The binder, a nanobody, covered a patch of helices and adjoining loops on the MPN domain of the UPF0758 protein M6_Spy0838 from Streptococcus pyogenes serotype M6.

Target sequence: SVLTSVQVAEKMMAALGDKKQEHLVVLYLDNQNRIIEEKTIFIGTVRRSLAEPREILYYACKNMATSLIVIHNHPSGNIEPSSNDYCFTEKIKRSCEDLGIICLDHIIVSYKDYYSFREKSTL

Starting binder: QVQLVESGGALVQPGGSLRLSCAASGFTVRSSLVRWYRQAPGKEREWVAGILAAYGLTSYEDSVKGRFTISRDDARNTVYLQMNSLKPEDTAVYYCAKNQRVGTYEIRIYWGQGTQVTVSS

All structures and outcomes here were computed, and none was confirmed by experiment. Numbering runs sequentially along each chain and follows no antibody scheme. Each candidate was made by editing the current lead, initially the starting binder, and was compared with it.

Candidate 1, the L33→V and Y55→I variant, was predicted to lose much of its affinity. In the lead, L33 in CDR1 lay against target C61 and I101, while Y55 in CDR2 covered target P53, R54, L57 and L99 and hydrogen-bonded to S95. The smaller side chains may have left this patch underfilled, but the modelled pose was unreliable and neither edit could be singled out.

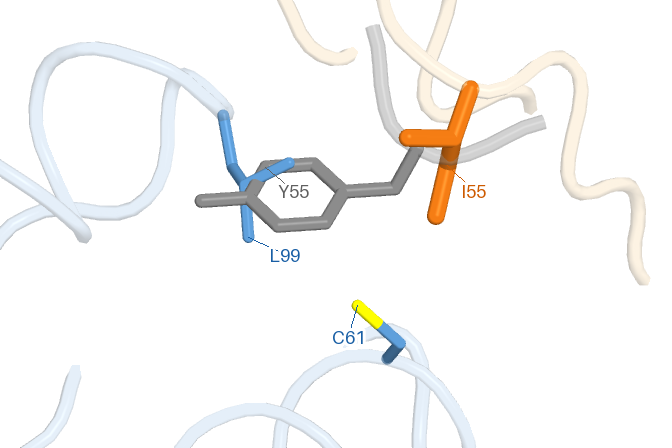
Y55→I with the old binder laid onto the new pose, showing the old side chain in gray, the new in orange, and target C61 and L99 in blue. Dashes in these pictures mark polar contacts in a single prediction; the text counts only contacts that most of the models share.

For candidate 2, L57→Q with N99→W, predicted affinity was flagged sharply down. Binder L57 in CDR2 had rested on target R54 and Y58, and N99 in CDR3 had hydrogen-bonded to the target backbone at A65 and G100. No dependable pose emerged; added polarity at one site or added bulk at the other could have been responsible.

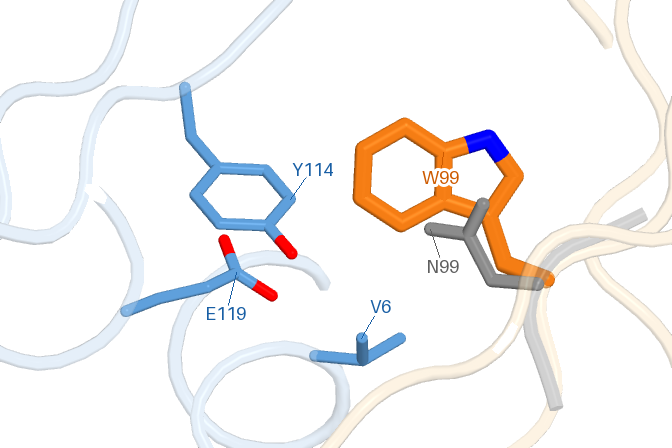
N99→W with the old binder laid onto the new pose, beside target V6, Y114 and E119.

Candidate 3 was mutant L57→I; predicted target binding was enhanced. The isoleucine kept the contacts with target R54 and Y58 and also reached the target's own L57. Branching closer to the backbone probably fitted this helical face more snugly. This became the current lead.

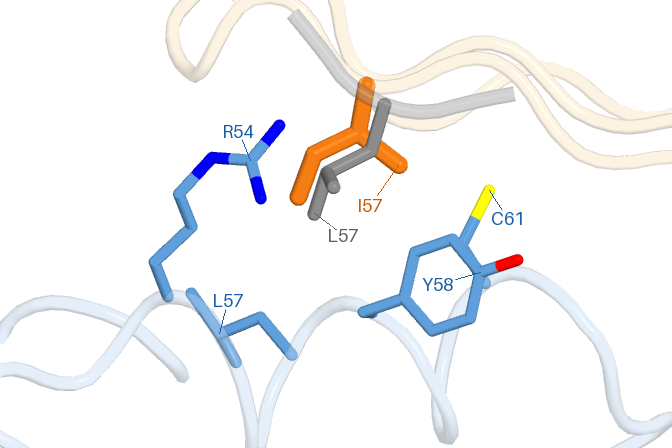
Binder L57→I beside target R54, L57, Y58 and C61.

In candidate 4, N99→Q lowered predicted binding. The longer amide lay against target T66 and G100 and kept the backbone hydrogen bond to G100, but lost the one to A65. Binder Y55 also lost its bond to target S95, and binder R101 its salt bridge to target E97, suggesting that the extra length disturbed the wider fit.

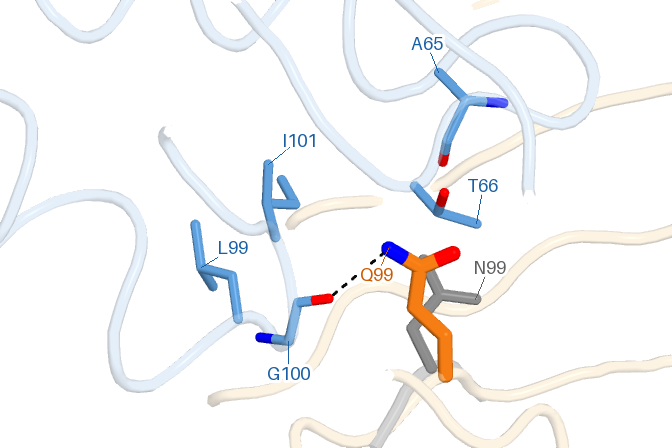
N99→Q beside target A65, T66 and G100.

Candidate 5, the N99→H variant, lost affinity in the prediction. The ring touched target T66 and G100 but made neither backbone hydrogen bond, and the salt bridge from binder R101 to target E97 disappeared again. A rigid imidazole seemed less able than an amide to meet this loop's backbone.

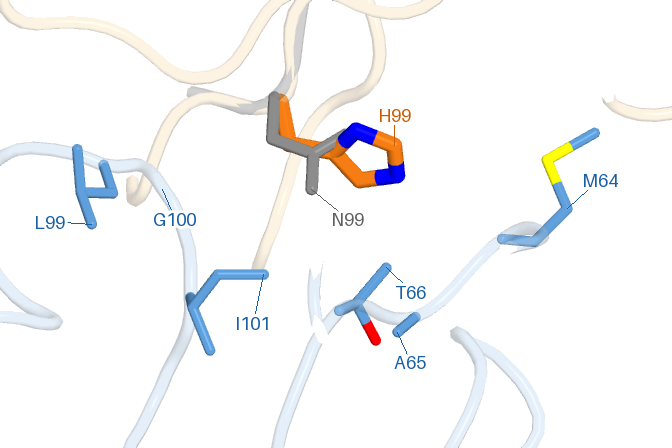
N99→H beside target M64, A65, T66 and G100.

For candidate 6, R35→D, computed affinity was far down. R35 in CDR1 had hydrogen-bonded to the target backbone at A60 and A65. The variant could not be placed with confidence, but a short, negative side chain would plausibly be a poor neighbour for backbone carbonyls.

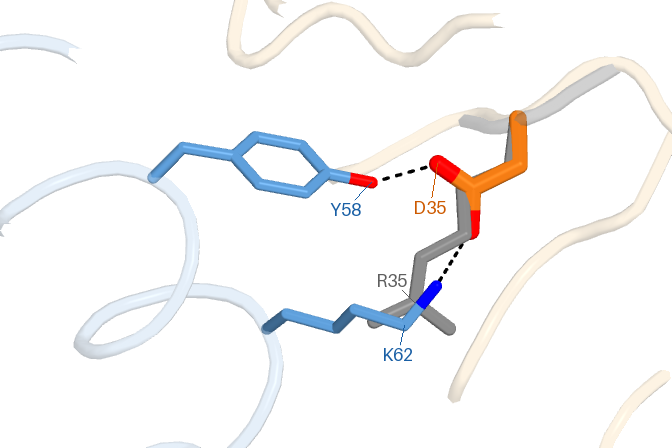
R35→D with the old binder laid onto the new pose, beside target Y58 and K62.

Candidate 7 was mutant Y105→A; modelled target binding was diminished. The CDR3 tyrosine had leaned on target L104 and R118, whereas alanine only grazed I102. Binder N99 also lost its bond to target A65, R101 its salt bridge, and I107 its contact with target T66. The ring probably both covered surface and steadied the loop.

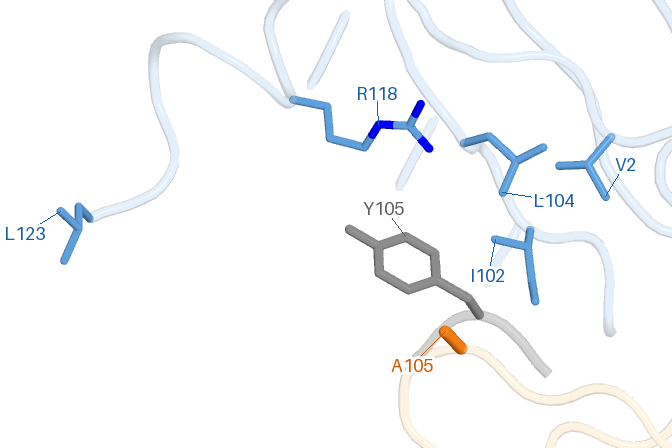
Y105→A beside target I102, L104 and R118.

In candidate 8, R101→K with I109→Q lowered expected binding. Locally, both CDR3 edits looked reasonable: lysine kept the salt bridge to target E97, and glutamine hydrogen-bonded to target N31, which isoleucine had only brushed. However, binder N99 lost both backbone bonds and I107 left target T66. Those losses may have outweighed the gains, though neither edit was tried alone.

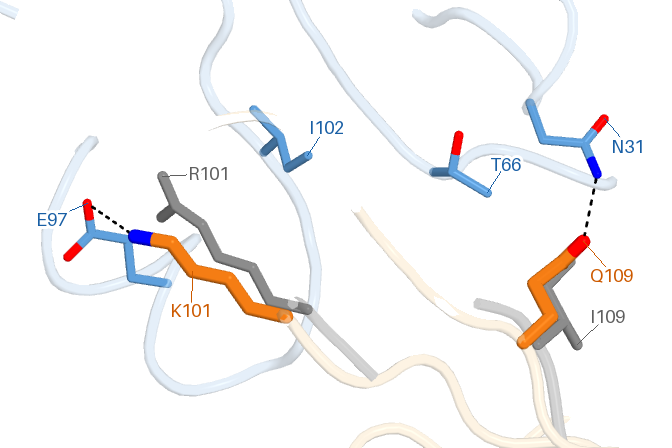
R101→K and I109→Q beside target N31, T66, E97 and I102.

Candidate 9, the S31→L variant, roughly kept its predicted affinity. Serine and leucine alike only skimmed target D98 and L99, so this CDR1 position apparently offered a larger hydrophobic group little to bury itself against. The edit was not carried forward.

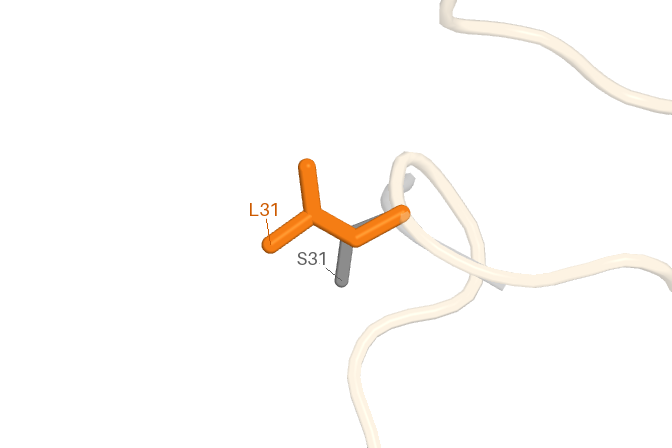
S31→L, with no target residue close enough to be drawn.

For candidate 10, S59→W, predicted affinity was flagged steeply down. The small CDR2 serine had sat against target Y58 and K62. An indole may simply not have fitted there, although the resulting pose was too uncertain to show this.

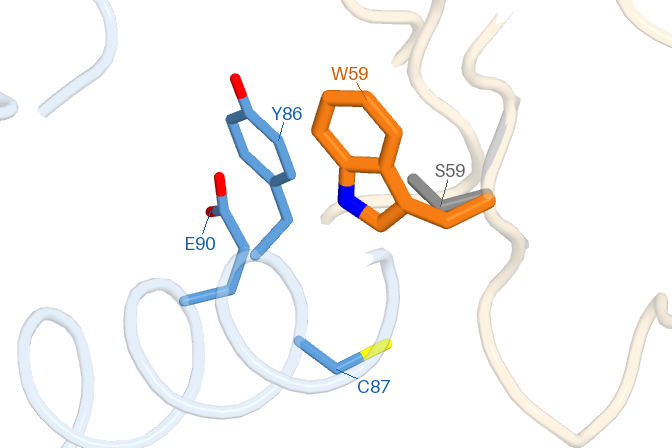
S59→W with the old binder laid onto the new pose, beside target Y86, C87 and E90.

Candidate 11 was the double mutant L52→I and N99→Q; predicted target binding was enhanced. I52 in CDR2 met target L57, C61 and L99, just as leucine had. Binder Q99 held both backbone bonds, to target A65 and G100, and lay against T66. Since N99→Q alone had fared worse, isoleucine may have adjusted the fit enough to accommodate the longer amide, but L52→I was never tried by itself. Both edits joined I57 in the current lead.

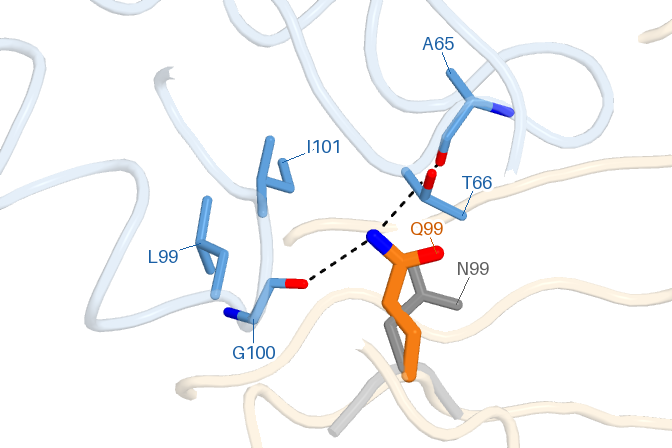
N99→Q beside target A65, T66, G100 and I101.

In candidate 12, S59→Y greatly lowered modelled binding. Serine had touched target Y58 and C61 in this lead, while tyrosine met C61 and K62. Despite some new contacts nearby, binder R35 lost its backbone bonds to target A60 and A65, and L33 left target I101. As with tryptophan, a large ring seemed to crowd this site.

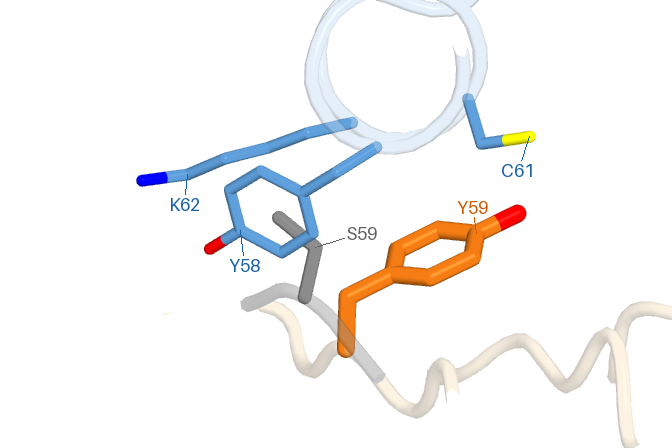
S59→Y beside target Y58, C61 and K62.

Candidate 13, the R35→Y variant, gained slightly in predicted affinity. Arginine had hydrogen-bonded to the target backbone at A60, C61 and A65; tyrosine gave up those bonds and nestled against C61 and M64. In the binder framework, W47 gained contact with target M64, while Y37 and W47 each lost a bond to the target backbone. Nonpolar packing apparently just outweighed the lost hydrogen bonds, a trade aspartate could not offer. Y35 was carried into the current lead.

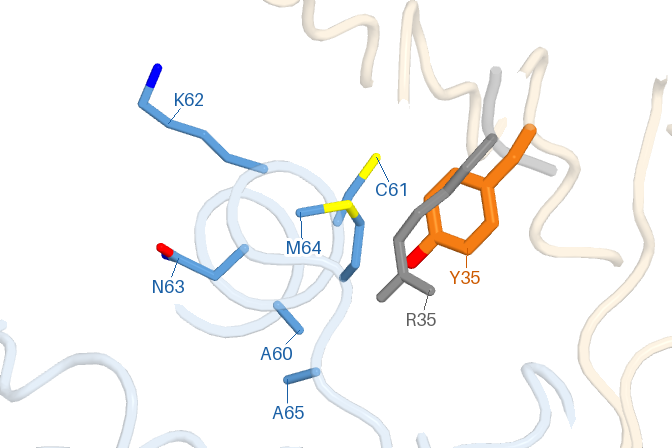
R35→Y beside target A60, C61, M64 and A65.

For candidate 14, Y55→I, computed affinity was down. Isoleucine kept the hydrogen bond from its backbone to target R54 and still touched target L57, but lost the packing on P53 and R54 and the bond to S95. Binder I52 also came away from target L57 and C61. The tyrosine's reach and hydroxyl probably both helped seat CDR2.

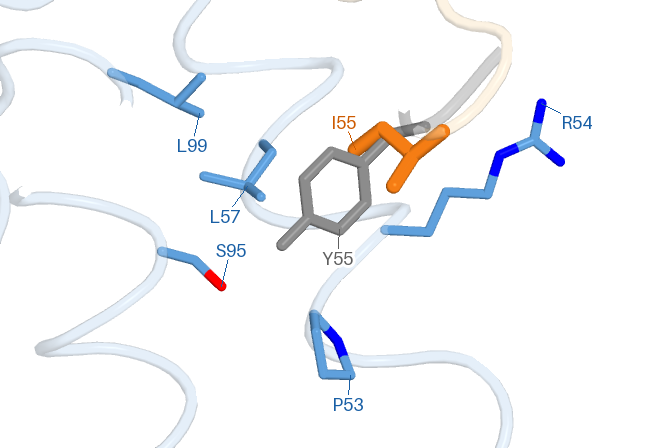
Y55→I beside target P53, R54, L57 and S95.

Candidate 15 was mutant Y55→T; expected target binding was greatly diminished. No trustworthy pose was obtained. Threonine has a hydroxyl, but was presumably too short to reach target S95 or to replace the ring across P53, R54 and L57.

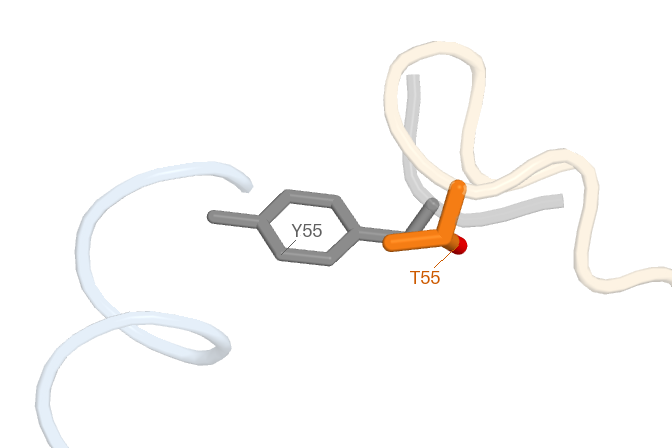
Y55→T with the old binder laid onto the new pose and no target residue close enough to be drawn.

In candidate 16, Y55→I with I107→L sharply lowered predicted binding. I55 shed the same contacts as before. L107 in CDR3 retained isoleucine's contacts with target T66 and I102 and added G100. The drop exceeded that of Y55→I alone, suggesting that leucine carried a further cost in this setting, which its contacts did not explain.

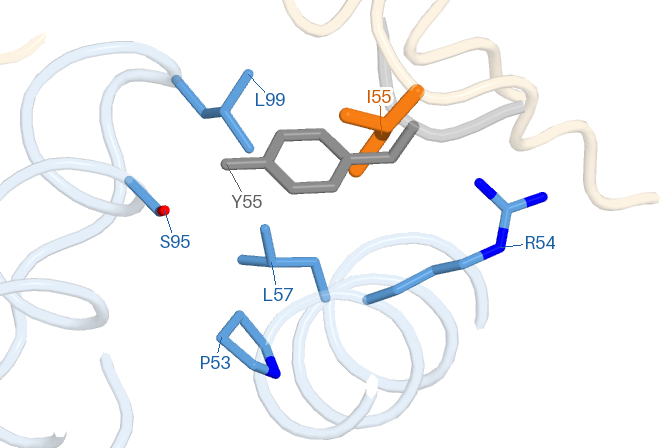
Y55→I beside target P53, R54, L57, S95 and L99.

The best design overall was candidate 13, carrying R35→Y, L52→I, L57→I and N99→Q. Its interface was modelled with confidence, and it was predicted to bind far better than the starting binder.

Final binder: QVQLVESGGALVQPGGSLRLSCAASGFTVRSSLVYWYRQAPGKEREWVAGIIAAYGITSYEDSVKGRFTISRDDARNTVYLQMNSLKPEDTAVYYCAKQQRVGTYEIRIYWGQGTQVTVSS

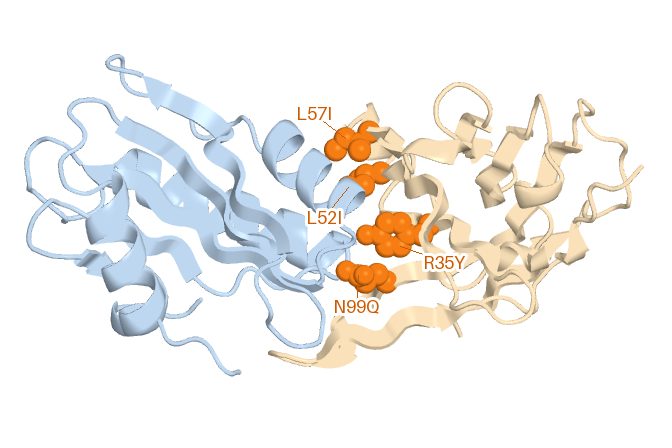
The whole final complex, with the target pale blue, the binder pale orange and the side chains that differ from the start as orange spheres.

The predictions favored a binder that laid hydrophobic side chains along the target stretch from P53 to M64. Binder I52 and I57 fitted around target L57 and C61, with L33, Y35 and W47 continuing the cover toward target I101 and M64. Binder position 55 did best with tyrosine, whose ring covered the helix while its hydroxyl reached target S95. At position 35, tyrosine was only slightly preferred to arginine.

In CDR3, the predictions favored an amide at position 99 bonded to the backbone of target A65 and G100, with glutamine succeeding only alongside I52. They also favored keeping the aromatic Y105 against target L104 and, less certainly, I107 against target T66 and I102. They argued against large rings at binder position 59, an acid at 35, smaller side chains at 55 or 105, and a ring in place of the amide at 99.